The starting design was an antibody Fv directed at DNA polymerase subunit beta from Rhodoferax sp., or possibly one domain of that protein.

Target sequence: MHTSLVSQLPDISALCEKYGAAHLELFGSATGAEFNPDSSDFDFLVELDTQIPGSRAKRWTELADALEQLLGRHVDLVNPCYIRNPYFLQAVNNSRTLIYDRQNTKAAG

Starting design: VH: EVQLQQSGPELVKPGASVKMSCKASGYNFNRGPMNWVKQSHGKSLEWIGRILPATGLEFYNQKFKGKATLTVDKSSRTAHMELRSLTSADSALYFCVRILYNGDNPTEYWGQGTTVTVSS VL: DILLTQSPAILSVSPGERVSFSCRASQSVLKVLHWYQQRTNGSPRLVIKYASTLDSGIPSRFSGSGSGTDFTLSINSVESEDIADYYCQQVLSYPYTFGGGTKLEIK

The predicted pose of the binder on its target:
Amino acid sequence: MHTSLVSQLPDISALCEKYGAAHLELFGSATGAEFNPDSSDFDFLVELDTQIPGSRAKRWTELADALEQLLGRHVDLVNPCYIRNPYFLQAVNNSRTLIYDRQNTKAAG
Amino acid sequence: EVQLQQSGPELVKPGASVKMSCKASGYNFNRGPMNWVKQSHGKSLEWIGRILPATGLEFYNQKFKGKATLTVDKSSRTAHMELRSLTSADSALYFCVRILYNGDNPTEYWGQGTTVTVSS
Amino acid sequence: DILLTQSPAILSVSPGERVSFSCRASQSVLKVLHWYQQRTNGSPRLVIKYASTLDSGIPSRFSGSGSGTDFTLSINSVESEDIADYYCQQVLSYPYTFGGGTKLEIK
């Protein structure tokens, strides 16, 4: 995980609380040596809290936008429940790193 | 060119409030946090808190909760800090600090500082 | 809160000498520590970010090292323009905290 991302974990957690995310994980190139600082996006697995009333689609979009403004890079959010391709799922599982969990307010590095 | 222009010096009486400004230019105002820092006696530095301009989301150092209030005005690209119930301990130099993240290479910009003098 | 202790309070050196500034954290801050320079009547200026990365526009005579709790800022050949106060800051966890500073003087 990038050192600058580690320093932003408190703010990422605050955004997750604001938009009602239950779980957030980083995956893909931002988790390791393949990160290209000039062009790499941040990819996150997101599970939104289903007990919060209102539009989950709006919360999803707003969380993505807020993360982009904070991190200064394009952000892709992926719902792990909708991953169907087994090769993509395996690649995701090989790199996924916990960032925020509502039941555990300490972020994993 | 990124610039942060802070409002001028303030001379205020104990018990009053003061609201200072930090006008930003040369970048997308919504990107990254705006931090505020107090410098006492010309050397002691204390982090007051930060606000995320895109969302208005604030975080305060516990020491400054109830003392400082951070706000942003996106239309004027200006961040504000209000200090209330002023005492002589609040006399200091106050900086706004902008952090723009780009992967592993954050860039920081500091305002010139606003001096607050609390005198009886 | 994570306490940062800087030592010594004052470094007095001749031009061209190598100088080192120490910052010690009360608990590990990984490499998430910045170094700042503040000249008289100026704003702090970022010199070293994340323990060892030189900020843009900072002369190569500046360097940083360390991880965990012990950090060092070094100037390998001090010049008169380097006269300033130097501060470390941890940016790992809120509240962010600064060291008490080290003043660099010319003999």

All structures and binding outcomes here were predicted by computer, and none was measured. Residues are numbered sequentially along each chain, not by an antibody scheme.

The Fv sat on a mostly helical surface. Heavy Arg50 formed a salt bridge with target Asp11, while its CDR-H2 neighbours Leu52, Thr55 and Leu57 covered the target from Asp11 to Tyr19. Heavy Gly32 and Ala54 met target Gln69, and CDR-H3 reached target His2, Ser4, Gln8, Leu71 and Arg73. The light chain lay along the target's first residues, with light Tyr50 hydrogen-bonded to Ser7 and light Tyr94 to Asp11.

## Variant 1: heavy 50 and 104

Heavy Arg50Thr and Asp104Lys together were predicted to impair binding severely. Arg50 had paired with target Asp11 and Asp104 had rested against target His2, but the variant could not be placed reliably. Losing the salt bridge was a plausible cause, although this pair did not separate the two effects.

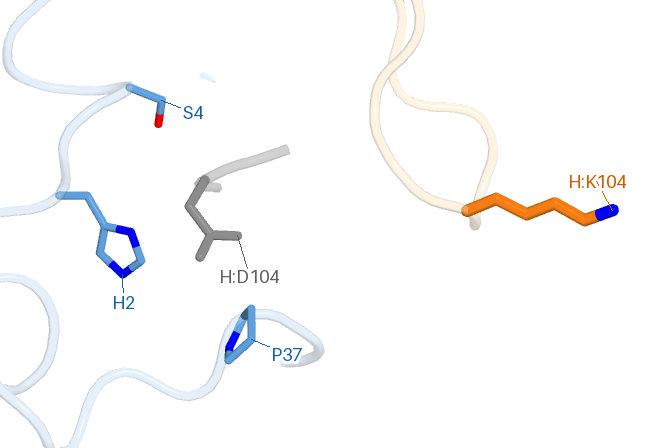
Heavy Asp104Lys is laid onto the earlier pose, with the old side chain gray, the new one orange, and target His2, Ser4 and Pro37 blue. These views use one predicted model apiece and draw its polar contacts as dashes; some don't hold up in repeat predictions, and the text doesn't count them.

## Variant 2: heavy 32

With heavy Gly32His, predicted binding was far weaker than for the starting design. The glycine had made a main-chain hydrogen bond with the backbone of target Gln69; with histidine, no dependable complex emerged. Such a close approach may have left no room for a ring.

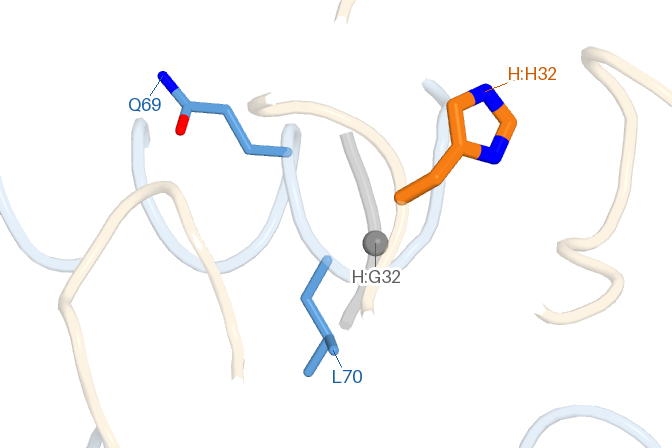
Heavy Gly32His is shown with target Gln69 and Leu70.

## Variant 3: heavy 104

Heavy Asp104Leu was predicted to improve binding, and this variant became the incumbent. Aspartate had touched only target His2, whereas leucine also lay against Ser4, Phe35 and Phe42 and hydrogen-bonded to Ser4 through its backbone. A hydrocarbon side chain probably suited the two phenylalanines better than a carboxylate, which is costly to remove from water. Nearby, light Tyr50 gained a hydrogen bond to target Ser4 as heavy Gly103 lost one, and light Tyr96 lost its bond to target Ser7.

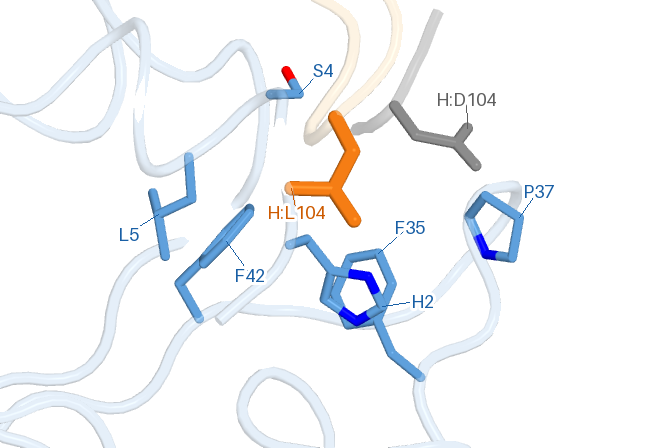
Heavy Asp104Leu appears among target His2, Ser4, Leu5, Phe35, Pro37 and Phe42.

## Variant 4: light 50

Light Tyr50Lys gave a much poorer predicted binder than the Leu104 incumbent. The tyrosine had covered target Thr3, Ser4 and Ser7 and hydrogen-bonded to both serines. Lysine held no lasting contact, and light Val32 lost touch with target Ser7. These small, uncharged residues seemed better matched by a flat ring with a hydroxyl than by a flexible cation.

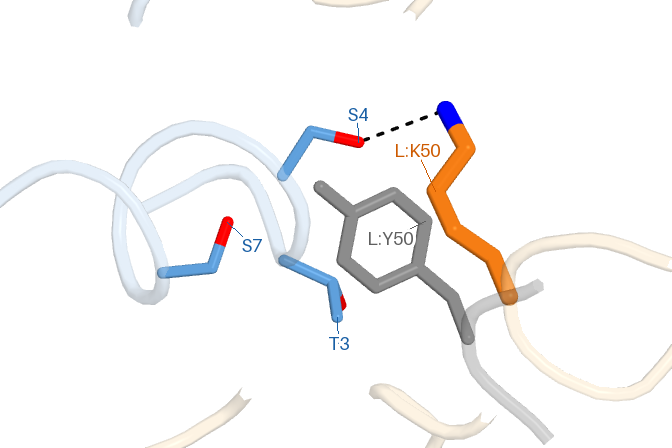
Light Tyr50Lys is drawn beside target Thr3, Ser4 and Ser7.

## Variant 5: heavy 54

Heavy Ala54Gly left predicted binding essentially unchanged and was not kept. Alanine had leaned on target Gln69, which glycine only grazed, so the methyl group apparently contributed little.

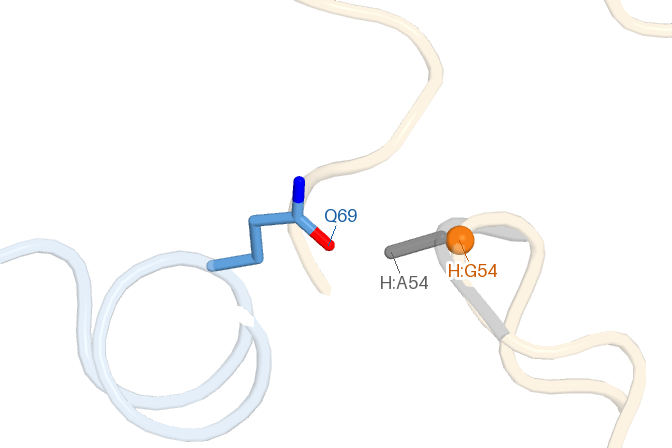
Heavy Ala54Gly is shown next to target Gln69.

## Variant 6: heavy 101

Heavy Tyr101Met was expected to reduce affinity. Methionine contacted target Gln8 and Leu71 just as tyrosine had, and contacts even appeared elsewhere, including heavy Leu104 with target Leu5. The contacts therefore did not explain the decline, though a rigid ring may have fitted better than a flexible chain.

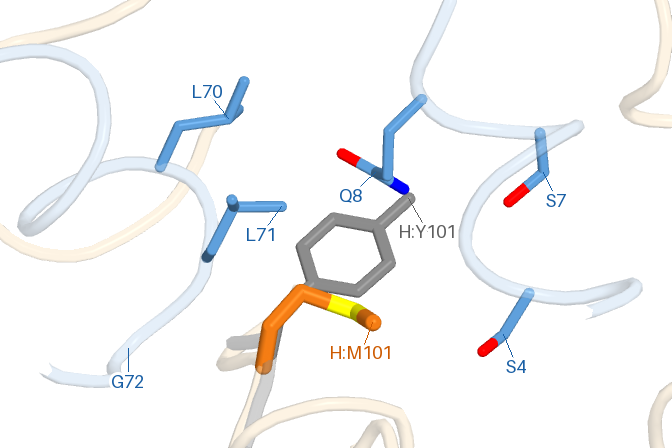
Heavy Tyr101Met appears with target residues including Gln8, Leu70 and Leu71.

## Variant 7: heavy 102

The heavy Asn102Gln variant was predicted to bind more weakly. Both amides hydrogen-bonded to target Arg73, and the only contact lost was between heavy Thr55 and target Leu15. The longer side chain may have made the same bond less comfortably, but the cause was unclear.

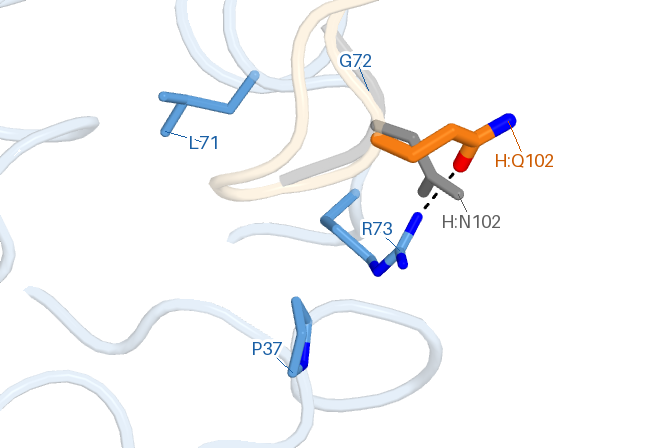
Heavy Asn102Gln is seen with target Pro37, Leu71, Gly72 and Arg73.

## Variant 8: heavy 52 and 54

Predicted binding was much weaker when heavy Leu52Pro was combined with Ala54Trp. Leucine had contacted target Asp11 and Leu15, and alanine target Gln69; the variant had no trustworthy binding arrangement. Proline could have distorted CDR-H2 or tryptophan could have crowded the interface, and neither was tested alone.

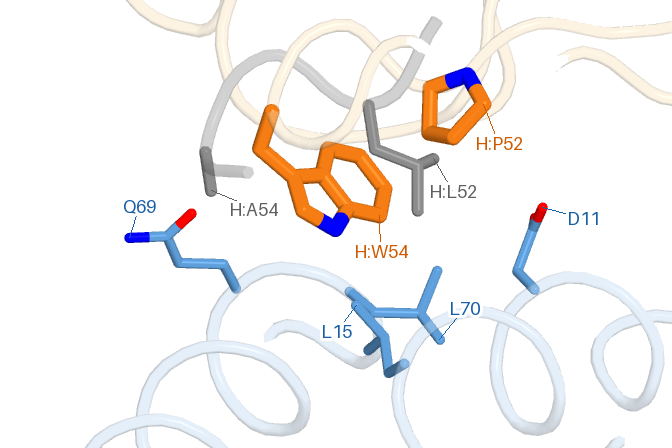
Heavy Leu52Pro and Ala54Trp are shown with target Asp11, Leu15, Gln69 and Leu70.

## Variant 9: heavy 103

Heavy Gly103Pro was expected to reduce affinity sharply. In the incumbent, this glycine shared a backbone hydrogen bond with target Leu71, but the variant's position on the target was uncertain. Proline lacks an amide hydrogen and restricts the main chain, and either property could have disrupted this part of CDR-H3.

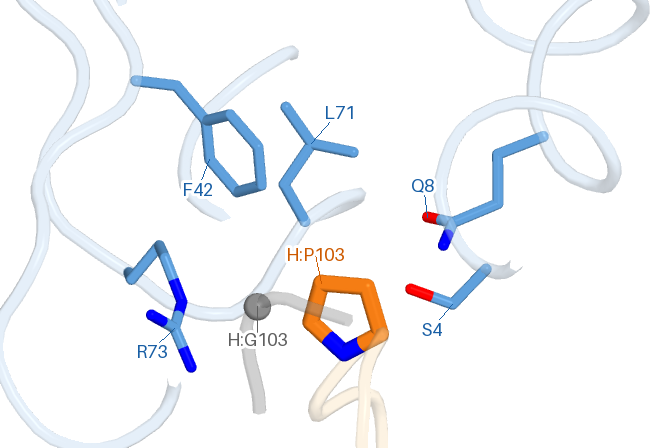
Heavy Gly103Pro is drawn among target Ser4, Gln8, Phe42, Leu71 and Arg73.

## Variant 10: heavy 50

Heavy Arg50Gln made a poorer predicted binder. The salt bridge to target Asp11 became a neutral hydrogen bond, while heavy Leu52 lost contact with that aspartate and heavy Thr55 with target Leu15. An amide appeared to be only a partial replacement for the positive charge.

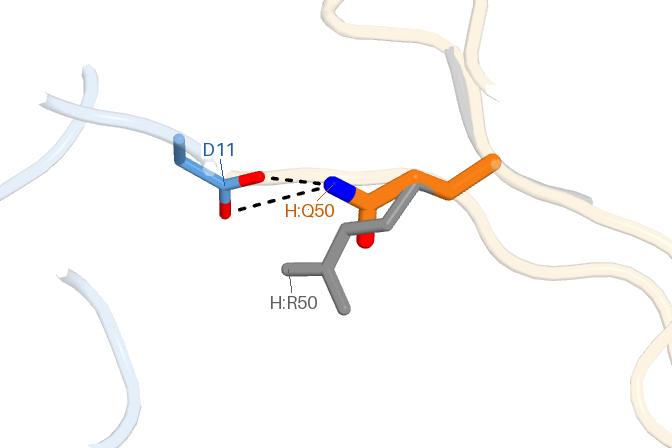
Heavy Arg50Gln is shown beside target Asp11.

## Variant 11: heavy 105 and light 96

Pairing heavy Asn105Asp with light Tyr96Gly was predicted to impair binding. The original residues had only brushed target Ser4 and Ser7, respectively, and neither replacement kept a stable contact. Light Val32 also came away from target Thr3 and Ser7, and light Tyr50 lost its bond to target Ser4. One or both original residues may have helped position their neighbours.

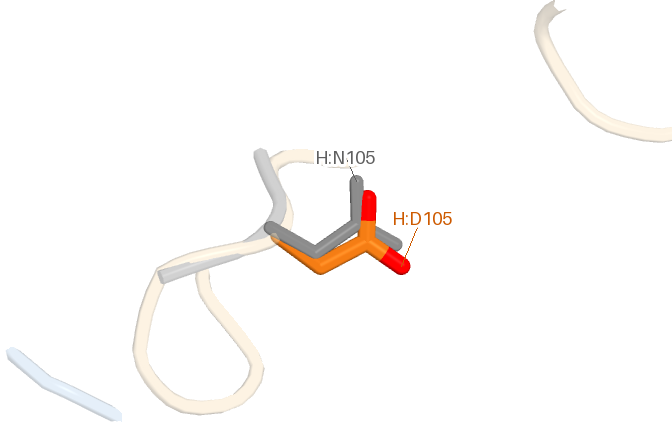
Heavy Asn105Asp is shown with no target residue near enough to draw.

## Variant 12: heavy 50

With heavy Arg50Ser, the Fv was predicted to bind far more weakly. Arginine had bridged to target Asp11, whereas the serine variant yielded no reliable placement. Serine was probably too short to keep even the hydrogen bond that glutamine had made, a reading consistent with the earlier pair containing threonine.

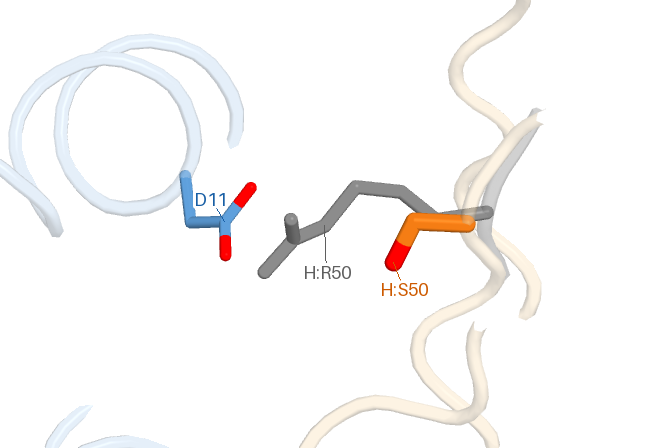
Heavy Arg50Ser appears with target Asp11.

## Variant 13: heavy 55

Heavy Thr55Tyr weakened predicted binding. Tyrosine kept threonine's contacts with target Leu15, Lys18 and Tyr19 and added Ala66. However, target Gln69 lost both its backbone bond to heavy Gly32 and its contact with heavy Ala54, and heavy Leu57 left target Leu15. The large ring seemed to gain its reach by displacing neighbouring parts of the binder.

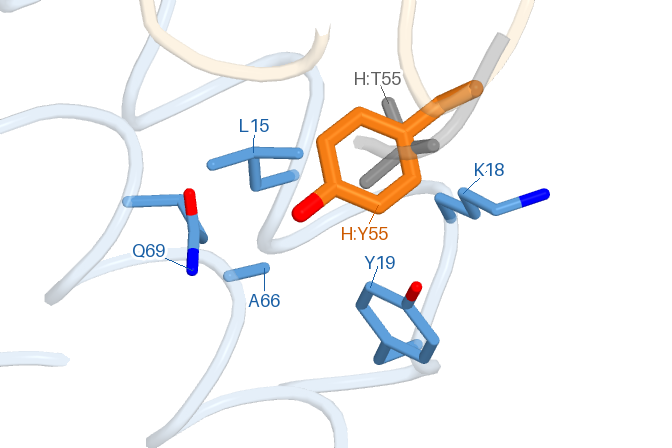
Heavy Thr55Tyr is seen among target Leu15, Lys18, Tyr19, Ala66 and Gln69.

## Variant 14: heavy 31

The heavy Arg31Thr substitution was expected to reduce affinity. Arginine's packing against target Gln69 gave way to a hydrogen bond, and heavy Tyr101 and Leu104 gained contacts with target Leu70 and Leu5, respectively. These apparent gains did not account for the result.

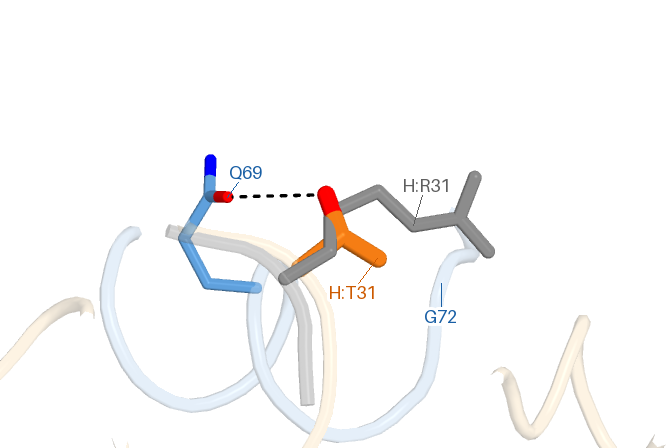
Heavy Arg31Thr is drawn with target Gln69 and Gly72.

## Variant 15: heavy 30 and 55

Heavy Asn30Thr with Thr55Val gave stronger predicted binding, and both joined Leu104 in the incumbent. Thr30 hydrogen-bonded to target Gln69, which asparagine had scarcely reached. Val55 kept the contacts with target Leu15, Lys18 and Tyr19, replacing a hydroxyl with a methyl at nearly the same size. The new bond, a better nonpolar match or both could have been responsible.

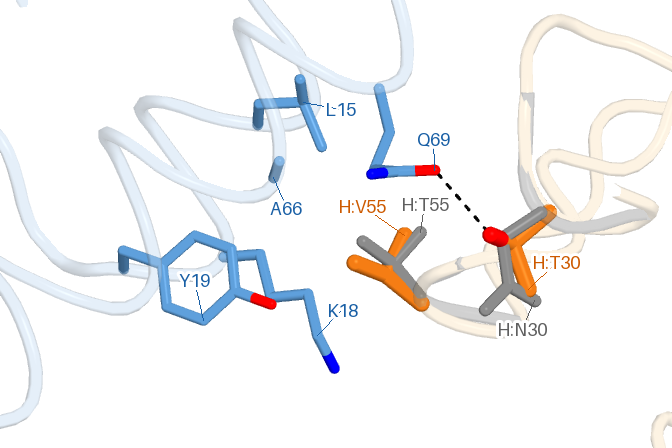
Heavy Asn30Thr and Thr55Val appear with target Leu15, Lys18, Tyr19, Ala66 and Gln69.

## Variant 16: heavy 101

Heavy Tyr101Leu was a poorer predicted binder than the updated incumbent. Leucine still met target Gln8 and Leu71, but light Tyr50 lost its hydrogen bond to target Ser4. Together with the methionine result, this suggested that hydrophobicity alone could not replace tyrosine, whether its ring or its hydroxyl mattered more.

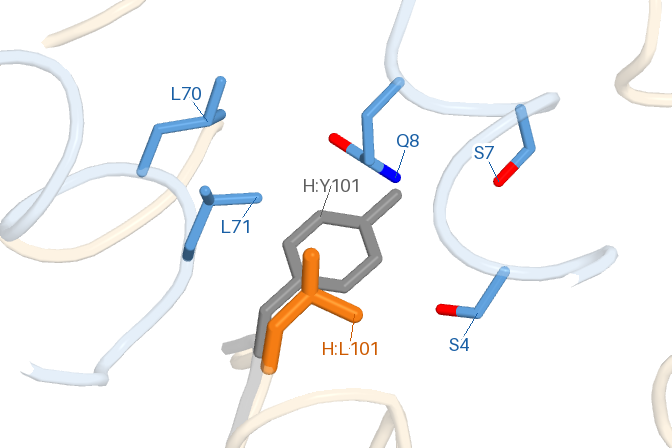
Heavy Tyr101Leu is shown with target Ser4, Ser7, Gln8, Leu70 and Leu71.

## Variant 17: heavy 33

Heavy Pro33Ala was expected to enhance affinity and was kept. Proline had made only glancing contact with target Asp11 and Leu70, and alanine made none that persisted. Instead, heavy Phe59 gained contact with target Asp11 and heavy Tyr101 with target Leu70. The benefit was probably indirect, perhaps because a less constrained CDR-H1 let adjacent loops settle.

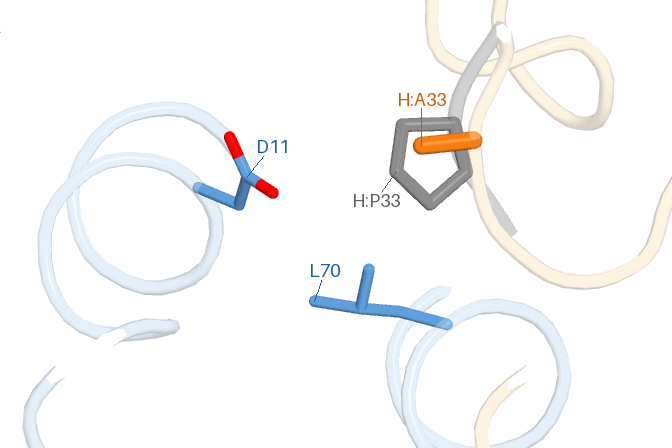
Heavy Pro33Ala is drawn near target Asp11 and Leu70.

## The resulting design

The best design carried heavy Asn30Thr, Pro33Ala, Thr55Val and Asp104Leu, with the light chain unchanged. It was predicted to bind far more tightly than the starting design, and its interface was modelled with confidence.

Final design: VH: EVQLQQSGPELVKPGASVKMSCKASGYNFTRGAMNWVKQSHGKSLEWIGRILPAVGLEFYNQKFKGKATLTVDKSSRTAHMELRSLTSADSALYFCVRILYNGLNPTEYWGQGTTVTVSS VL: DILLTQSPAILSVSPGERVSFSCRASQSVLKVLHWYQQRTNGSPRLVIKYASTLDSGIPSRFSGSGSGTDFTLSINSVESEDIADYYCQQVLSYPYTFGGGTKLEIK

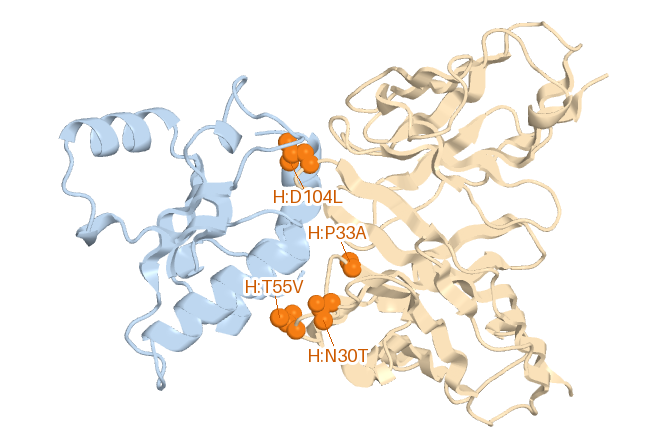
The whole final complex shows the target in pale blue and the binder in pale orange, with side chains that differ from the start as orange spheres.

## What the target favored

The predictions favored a nonpolar leucine at heavy 104 against target Phe35 and Phe42, and a long, positively charged arginine at heavy 50 opposite target Asp11. They preferred tyrosine both at light 50, over target Thr3, Ser4 and Ser7, and at heavy 101, against target Gln8 and Leu71. The shorter amide, asparagine, suited heavy 102 beside target Arg73.

Small residues were favored elsewhere: glycine at heavy 32 and 103, where the backbones met, and alanine over proline at heavy 33. Threonine at heavy 30 and valine at heavy 55 were supported only as a pair, while heavy 54 accepted alanine or glycine.

The predictions argued against replacing the heavy 32 and 103 glycines, shortening and neutralizing heavy Arg50, putting lysine at light 50, or adding a bulky ring at heavy 55. They also advised care with peripheral residues such as heavy Arg31 and the pair of heavy Asn105 and light Tyr96, whose direct contacts understated the predicted cost of changing them.